# Editing a minibinder against methionine sulfoxide reductase MsrA

The target was bacterial peptide methionine sulfoxide reductase MsrA: MSTYKKAYIAGGCFWGMEDLFRKQKGITDTEVGYLGGENDNPTYKNHPGHAEGIEITYNPDETSFKHILDYFFRIHNPTTMDRQGNDLGSSYRSTIFFQNEEEKQASEDVIKIVNDSNKWEADAVTTLEPFTKFWPAEPEHQDYLERKPDGYTCHFERFSKSFL

The starting minibinder: ENYREEARYLYEEFKRNGFENSPEAREALDRFMRMVRNGTMDEPEFEHFYRQMMRMMEEAREERRRRRQ

All structures and outcomes described here were computed, and none was measured in an experiment.

## Design 1: D42Q+E45L+F49Y

With D42Q+E45L+F49Y, predicted affinity was far lower than for the starting binder, which remained the parent. Binder loop residue D42 had hydrogen-bonded to target Y144. On binder helix 3, F49 had rested against target Y152, while E45 had packed on target W15 and Y144, paired with K148 and hydrogen-bonded to Y144 and the Y152 backbone. Leucine cannot make those polar bonds, but no reliable pose emerged to show which edit mattered.

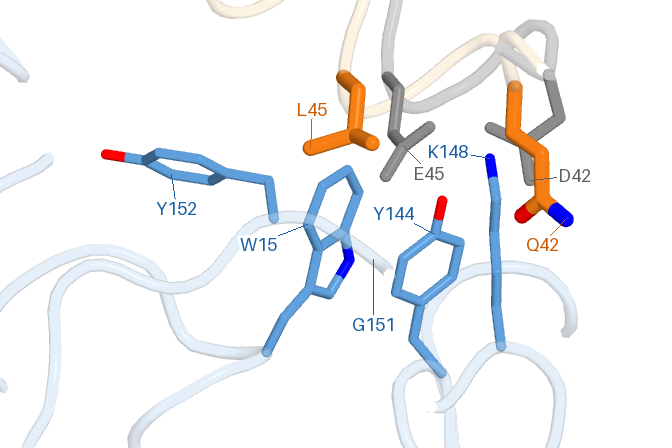
E45L and D42Q overlaid on the earlier pose near target W15, Y144, K148 and Y152, with old side chains gray, new ones orange and target residues blue. Here and below, any dashes link polar atoms that lie close in one sampled model; only those that persist from model to model count as bonds in the text.

## Design 2: Q52M+R68A

Q52M+R68A outperformed the parent in silico, and both edits were kept. On helix 3, Q52 had packed against target D87 and hydrogen-bonded to the L88 backbone. Methionine lay instead against target N86 and Y152, where a flexible, nonpolar side chain plausibly suited the aromatic ring. Position 68 made no lasting contact before or after, so Q52M was the likelier contributor, although it was not tested alone.

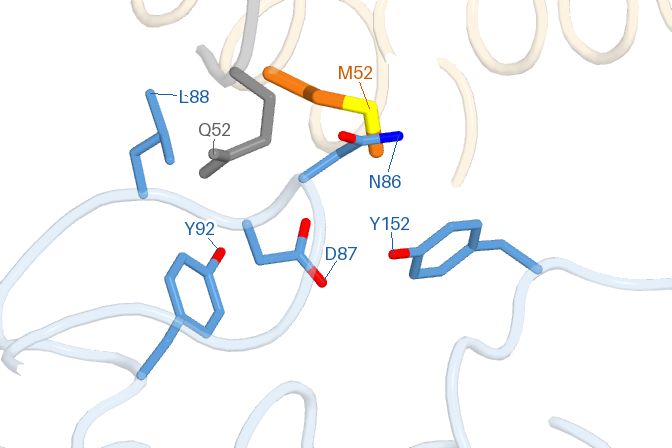
Q52M beside target N86, D87, L88 and Y152.

## Design 3: E59D

E59D lowered predicted affinity and was discarded. E59, farther along helix 3, had only grazed target R83 and L88. Aspartate kept the charge on a shorter side chain and made no stable contact. So small a change in contacts did not readily explain the decline.

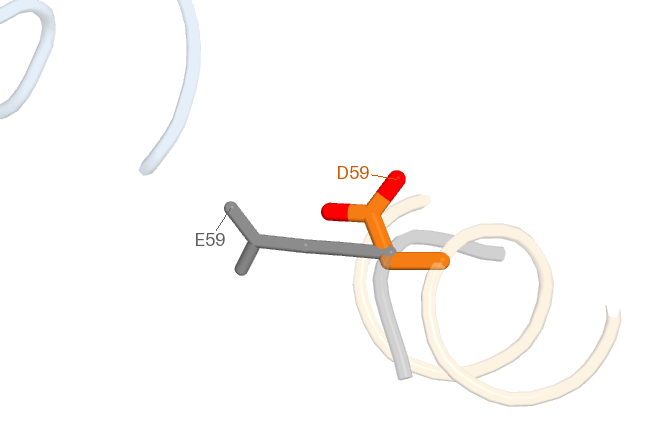
E59D with the old binder overlaid on the new pose, and no target residue near enough to draw.

## Design 4: E24Q+E45R+E47Q

The combination E24Q+E45R+E47Q underperformed the parent by a wide margin in silico and was dropped. E24, on binder helix 2, had packed on target N86, while binder E45 and E47 had formed salt bridges with target K148 and K45, respectively. Reversing one charge and neutralizing the other may have made the binder a poorer match for these lysines. Without a dependable pose, that remained an inference.

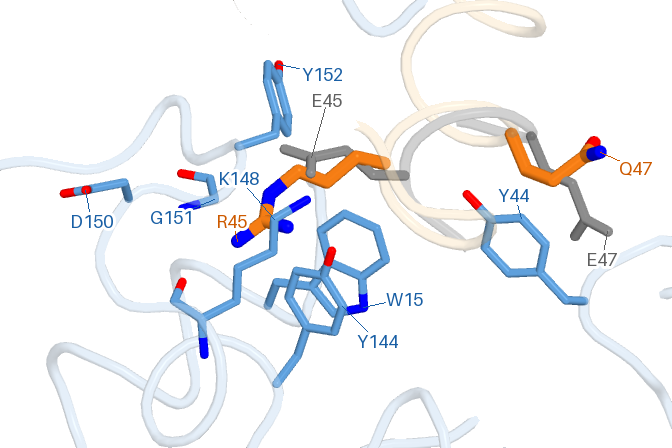
E45R and E47Q overlaid on the earlier pose near target W15, Y44, K148 and Y152.

## Design 5: M41Y+H48N

Predicted affinity fell steeply with M41Y+H48N, and the parent stood. Binder loop residue M41 had merely brushed target K148. H48 on helix 3, however, had nestled among target C13, W15, Y92 and Y152 and hydrogen-bonded to Y44 and D87. Asparagine can form hydrogen bonds but lacks a ring to fill such a pocket. H48N was thus the stronger suspect, though the pair yielded no trustworthy pose.

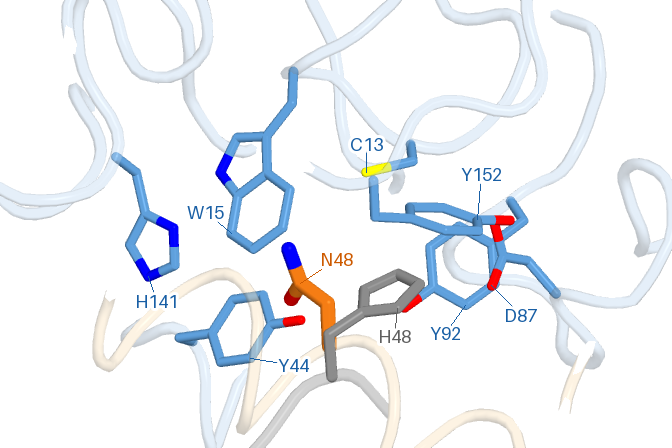
H48N overlaid on the earlier pose among target C13, W15, Y44, D87, Y92 and Y152.

## Design 6: E45M+H48W

E45M+H48W gave much lower predicted affinity, and neither edit was kept. The complex could not be modelled with confidence. Tryptophan may have been too large for the pocket around binder H48, and it cannot both donate and accept hydrogen bonds as histidine does. Methionine also removed the carboxylate with which binder E45 had engaged target K148 and the Y152 backbone. Either change could have been responsible.

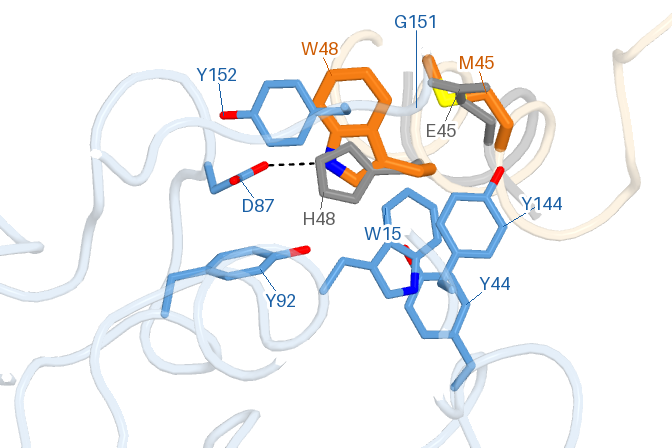
H48W and E45M with target W15, Y44, D87, Y92 and Y152.

## Design 7: M35K

M35K raised predicted affinity, and this design became the parent. M35 on binder helix 2 had made no persistent target contact, whereas lysine hydrogen-bonded to the backbone of target D150. A long side chain ending in a donor probably suited this loop. The gain came despite the loss of two binder bonds to target K148, the T40 backbone hydrogen bond and the E45 salt bridge, suggesting that neither was essential.

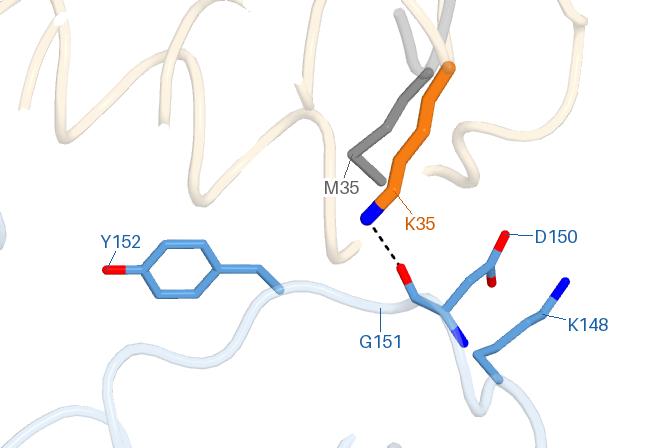
M35K beside target K148, D150, G151 and Y152.

## Design 8: R55W

R55W underperformed heavily in silico and was set aside. On helix 3, R55 had both packed on target L88 and hydrogen-bonded to its backbone. Tryptophan retained the packing but lost the bond. This single edit suggested that the site needed arginine's long, flexible hydrogen-bond donor, for which hydrophobic bulk was no substitute.

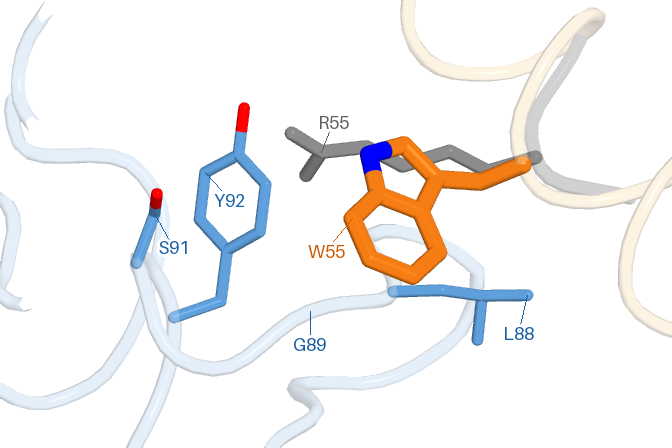
R55W beside target L88, G89, S91 and Y92.

## Design 9: G18H+A25L+F49M

G18H+A25L+F49M left predicted affinity essentially unchanged, so the parent was retained. Binder loop position 18 stayed clear of the target, and A25L on helix 2 removed a faint contact with target N86. M49 packed on target Y152, which F49 no longer consistently reached. Meanwhile, binder E24 lost a backbone hydrogen bond to target N86, and binder R51 lost a salt bridge to target E52. Gains and losses may have cancelled.

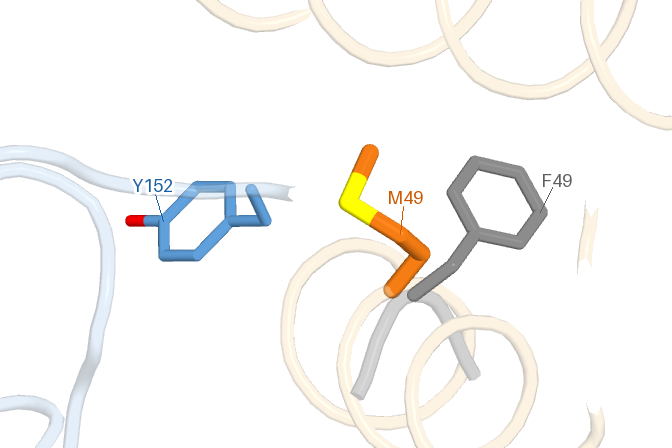
F49M beside target Y152.

## Design 10: E47D+R51P

For E47D+R51P, predicted affinity was far below the parent's, and the pair was rejected. Binder D47 preserved the salt bridge to target K45 and added packing on Y44 and K45. Binder R51 had packed on target Y44 and Y92, hydrogen-bonded to the Y44 backbone and Y92, and paired with E52; proline did none of this. Since proline also tends to disrupt helices, R51P was the more probable cause.

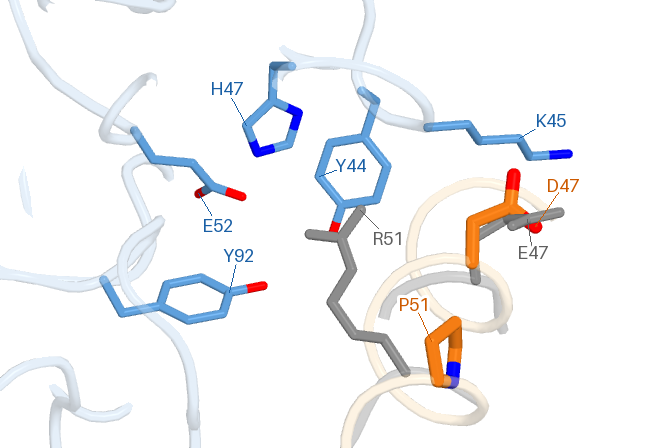
R51P and E47D near target Y44, K45, E52 and Y92.

## Design 11: A25S+E45L

A25S+E45L markedly underperformed in silico and was not carried forward. No credible pose was obtained. Binder A25 had scarcely met target N86, while E45 had packed on target W15 and Y152 and hydrogen-bonded to the Y152 backbone. Branched, nonpolar leucine could not supply that bond. This pointed toward E45L, although an effect of serine on helix 2 could not be excluded.

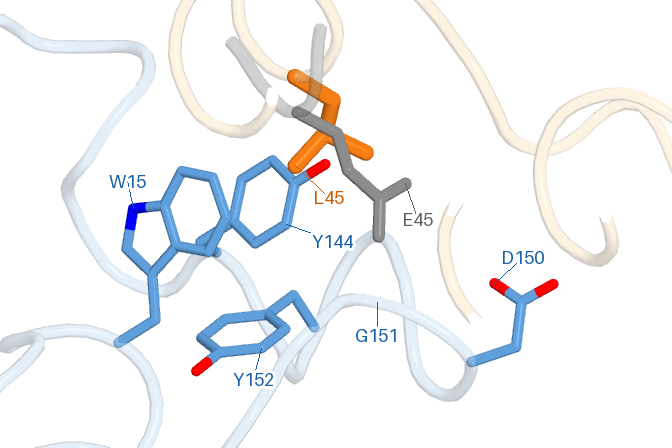
E45L overlaid on the earlier pose near target W15, Y144, G151 and Y152.

## Design 12: E47R+R51F

Much lower predicted affinity followed E47R+R51F, leaving the parent in place. Binder R47 lost the salt bridge to like-charged target K45 and only skimmed Y44 and E140. Binder F51 packed on target Y44 and K45 but lacked arginine's polar bonds. Elsewhere, binder M56 gained packing on target L88, while R55 lost its hydrogen bond to that residue's backbone. The new packing apparently could not offset these combined losses.

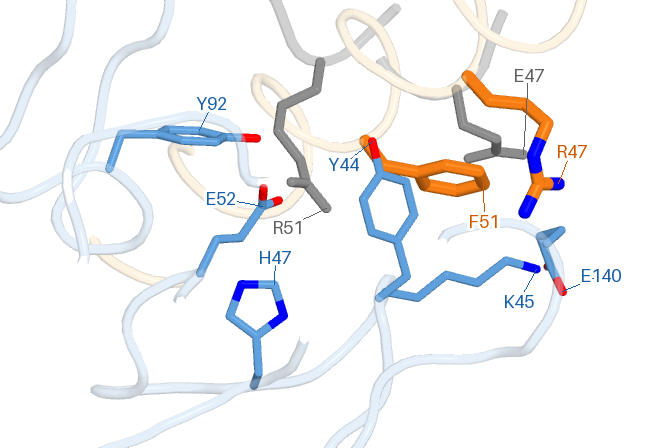
R51F and E47R near target Y44, K45, E52, Y92 and E140.

## Design 13: E59Q

On its own, E59Q sharply lowered predicted affinity and was discarded. In this parent, binder E59 had formed a salt bridge with target R83 and packed on L88. Glutamine is similar in size but uncharged. The variant could not be placed reliably on the target, so the contacts did not establish why it fared so poorly.

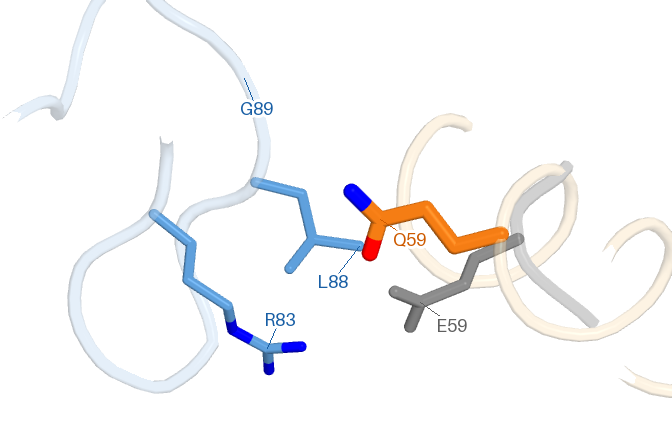
E59Q overlaid on the earlier pose near target R83, L88 and G89.

## Design 14: E45S+R55D

E45S+R55D underperformed severely in silico, and the parent was kept. The binder adopted a different pose, with S45 hydrogen-bonded to target K133 and D55 making no lasting contact. Serine was probably too short to replace glutamate against target W15 and Y152, and aspartate could not donate a hydrogen bond to the L88 backbone. Losing both attachments may have displaced helix 3.

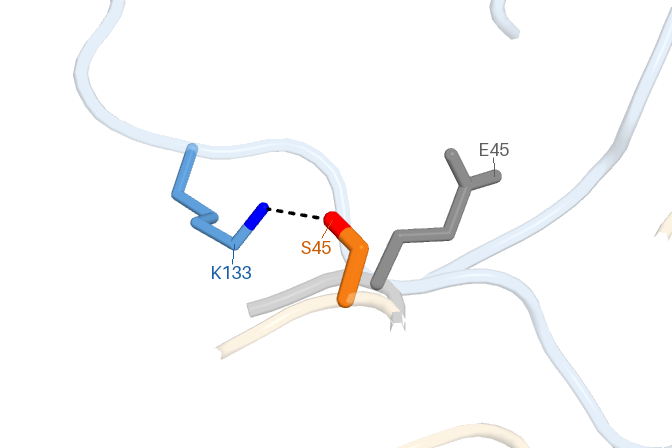
E45S near target K133, with the old binder overlaid on the new pose.

## Design 15: E24Q+F49M+M53L

Predicted affinity was higher with E24Q+F49M+M53L, and all three edits entered the parent. Binder M49 again packed on target Y152. Binder Q24 only grazed target N86, losing the backbone hydrogen bond, and position 53 stayed out of contact. Binder R51 also gave up its bonds to target E52 and the Y44 backbone. The methionine packing may have helped, but F49M had also appeared in a neutral design, so no single edit earned the credit.

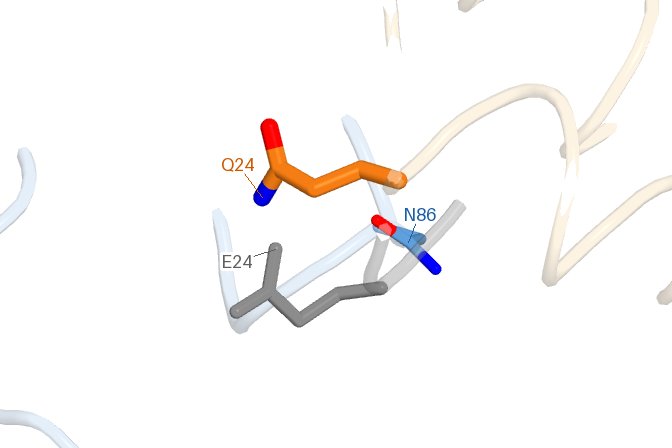
E24Q beside target N86.

## Design 16: A7G+E59A

A7G+E59A performed on a par with the parent in silico and was not adopted. Position 7, on binder helix 1, had no stable target contact either way. Binder A59 lost the salt bridge to target R83 and kept only slight contact with L88. That bridge therefore seemed dispensable, and lost charge alone could not explain the E59Q result.

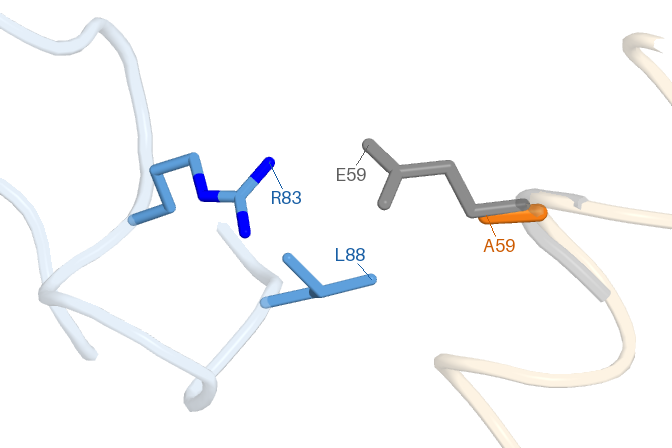
E59A beside target R83 and L88.

## The resulting binder and the target's preferences

Design 15 was the best overall, with a confidently modelled interface and far higher predicted affinity than the start. It carried E24Q+M35K+F49M+Q52M+M53L+R68A: ENYREEARYLYEEFKRNGFENSPQAREALDRFMRKVRNGTMDEPEFEHMYRMLMRMMEEAREERRRRAQ

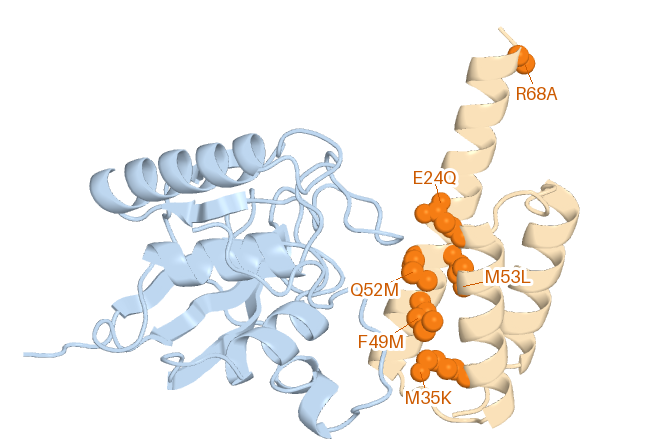
The final complex, with the target pale blue, the binder pale orange and side chains differing from the start shown as orange spheres.

The predictions favored an interface carried by binder helix 3. At its center, H48 offered a compact, hydrogen-bonding ring to the pocket of target C13, W15, Y44, D87, Y92 and Y152, and E45 combined packing on target W15 with a hydrogen bond to the Y152 backbone. Every design replacing either scored far lower, though always with other edits. The case for arginine at binder position 55, bonding to the target L88 backbone, rested more firmly on a single edit.

Around this core, the predictions favored an acidic residue at binder position 47 facing target K45, arginine at 51 against target Y44, and lysine at 35 reaching the target D150 backbone. Flexible methionines at binder positions 49 and 52, against target Y152, accompanied gains. Binder D42, bonded to target Y144, and P44, packed on target W15 and E140, persisted but were never edited alone.

The predictions argued against proline within helix 3, charge reversals facing the target's lysines, and nonpolar or bulky replacements for the hydrogen-bonding side chains at binder positions 45, 48, 51 and 55. At binder position 59, they allowed glutamate or alanine and disfavored aspartate and glutamine, for reasons the contacts left open.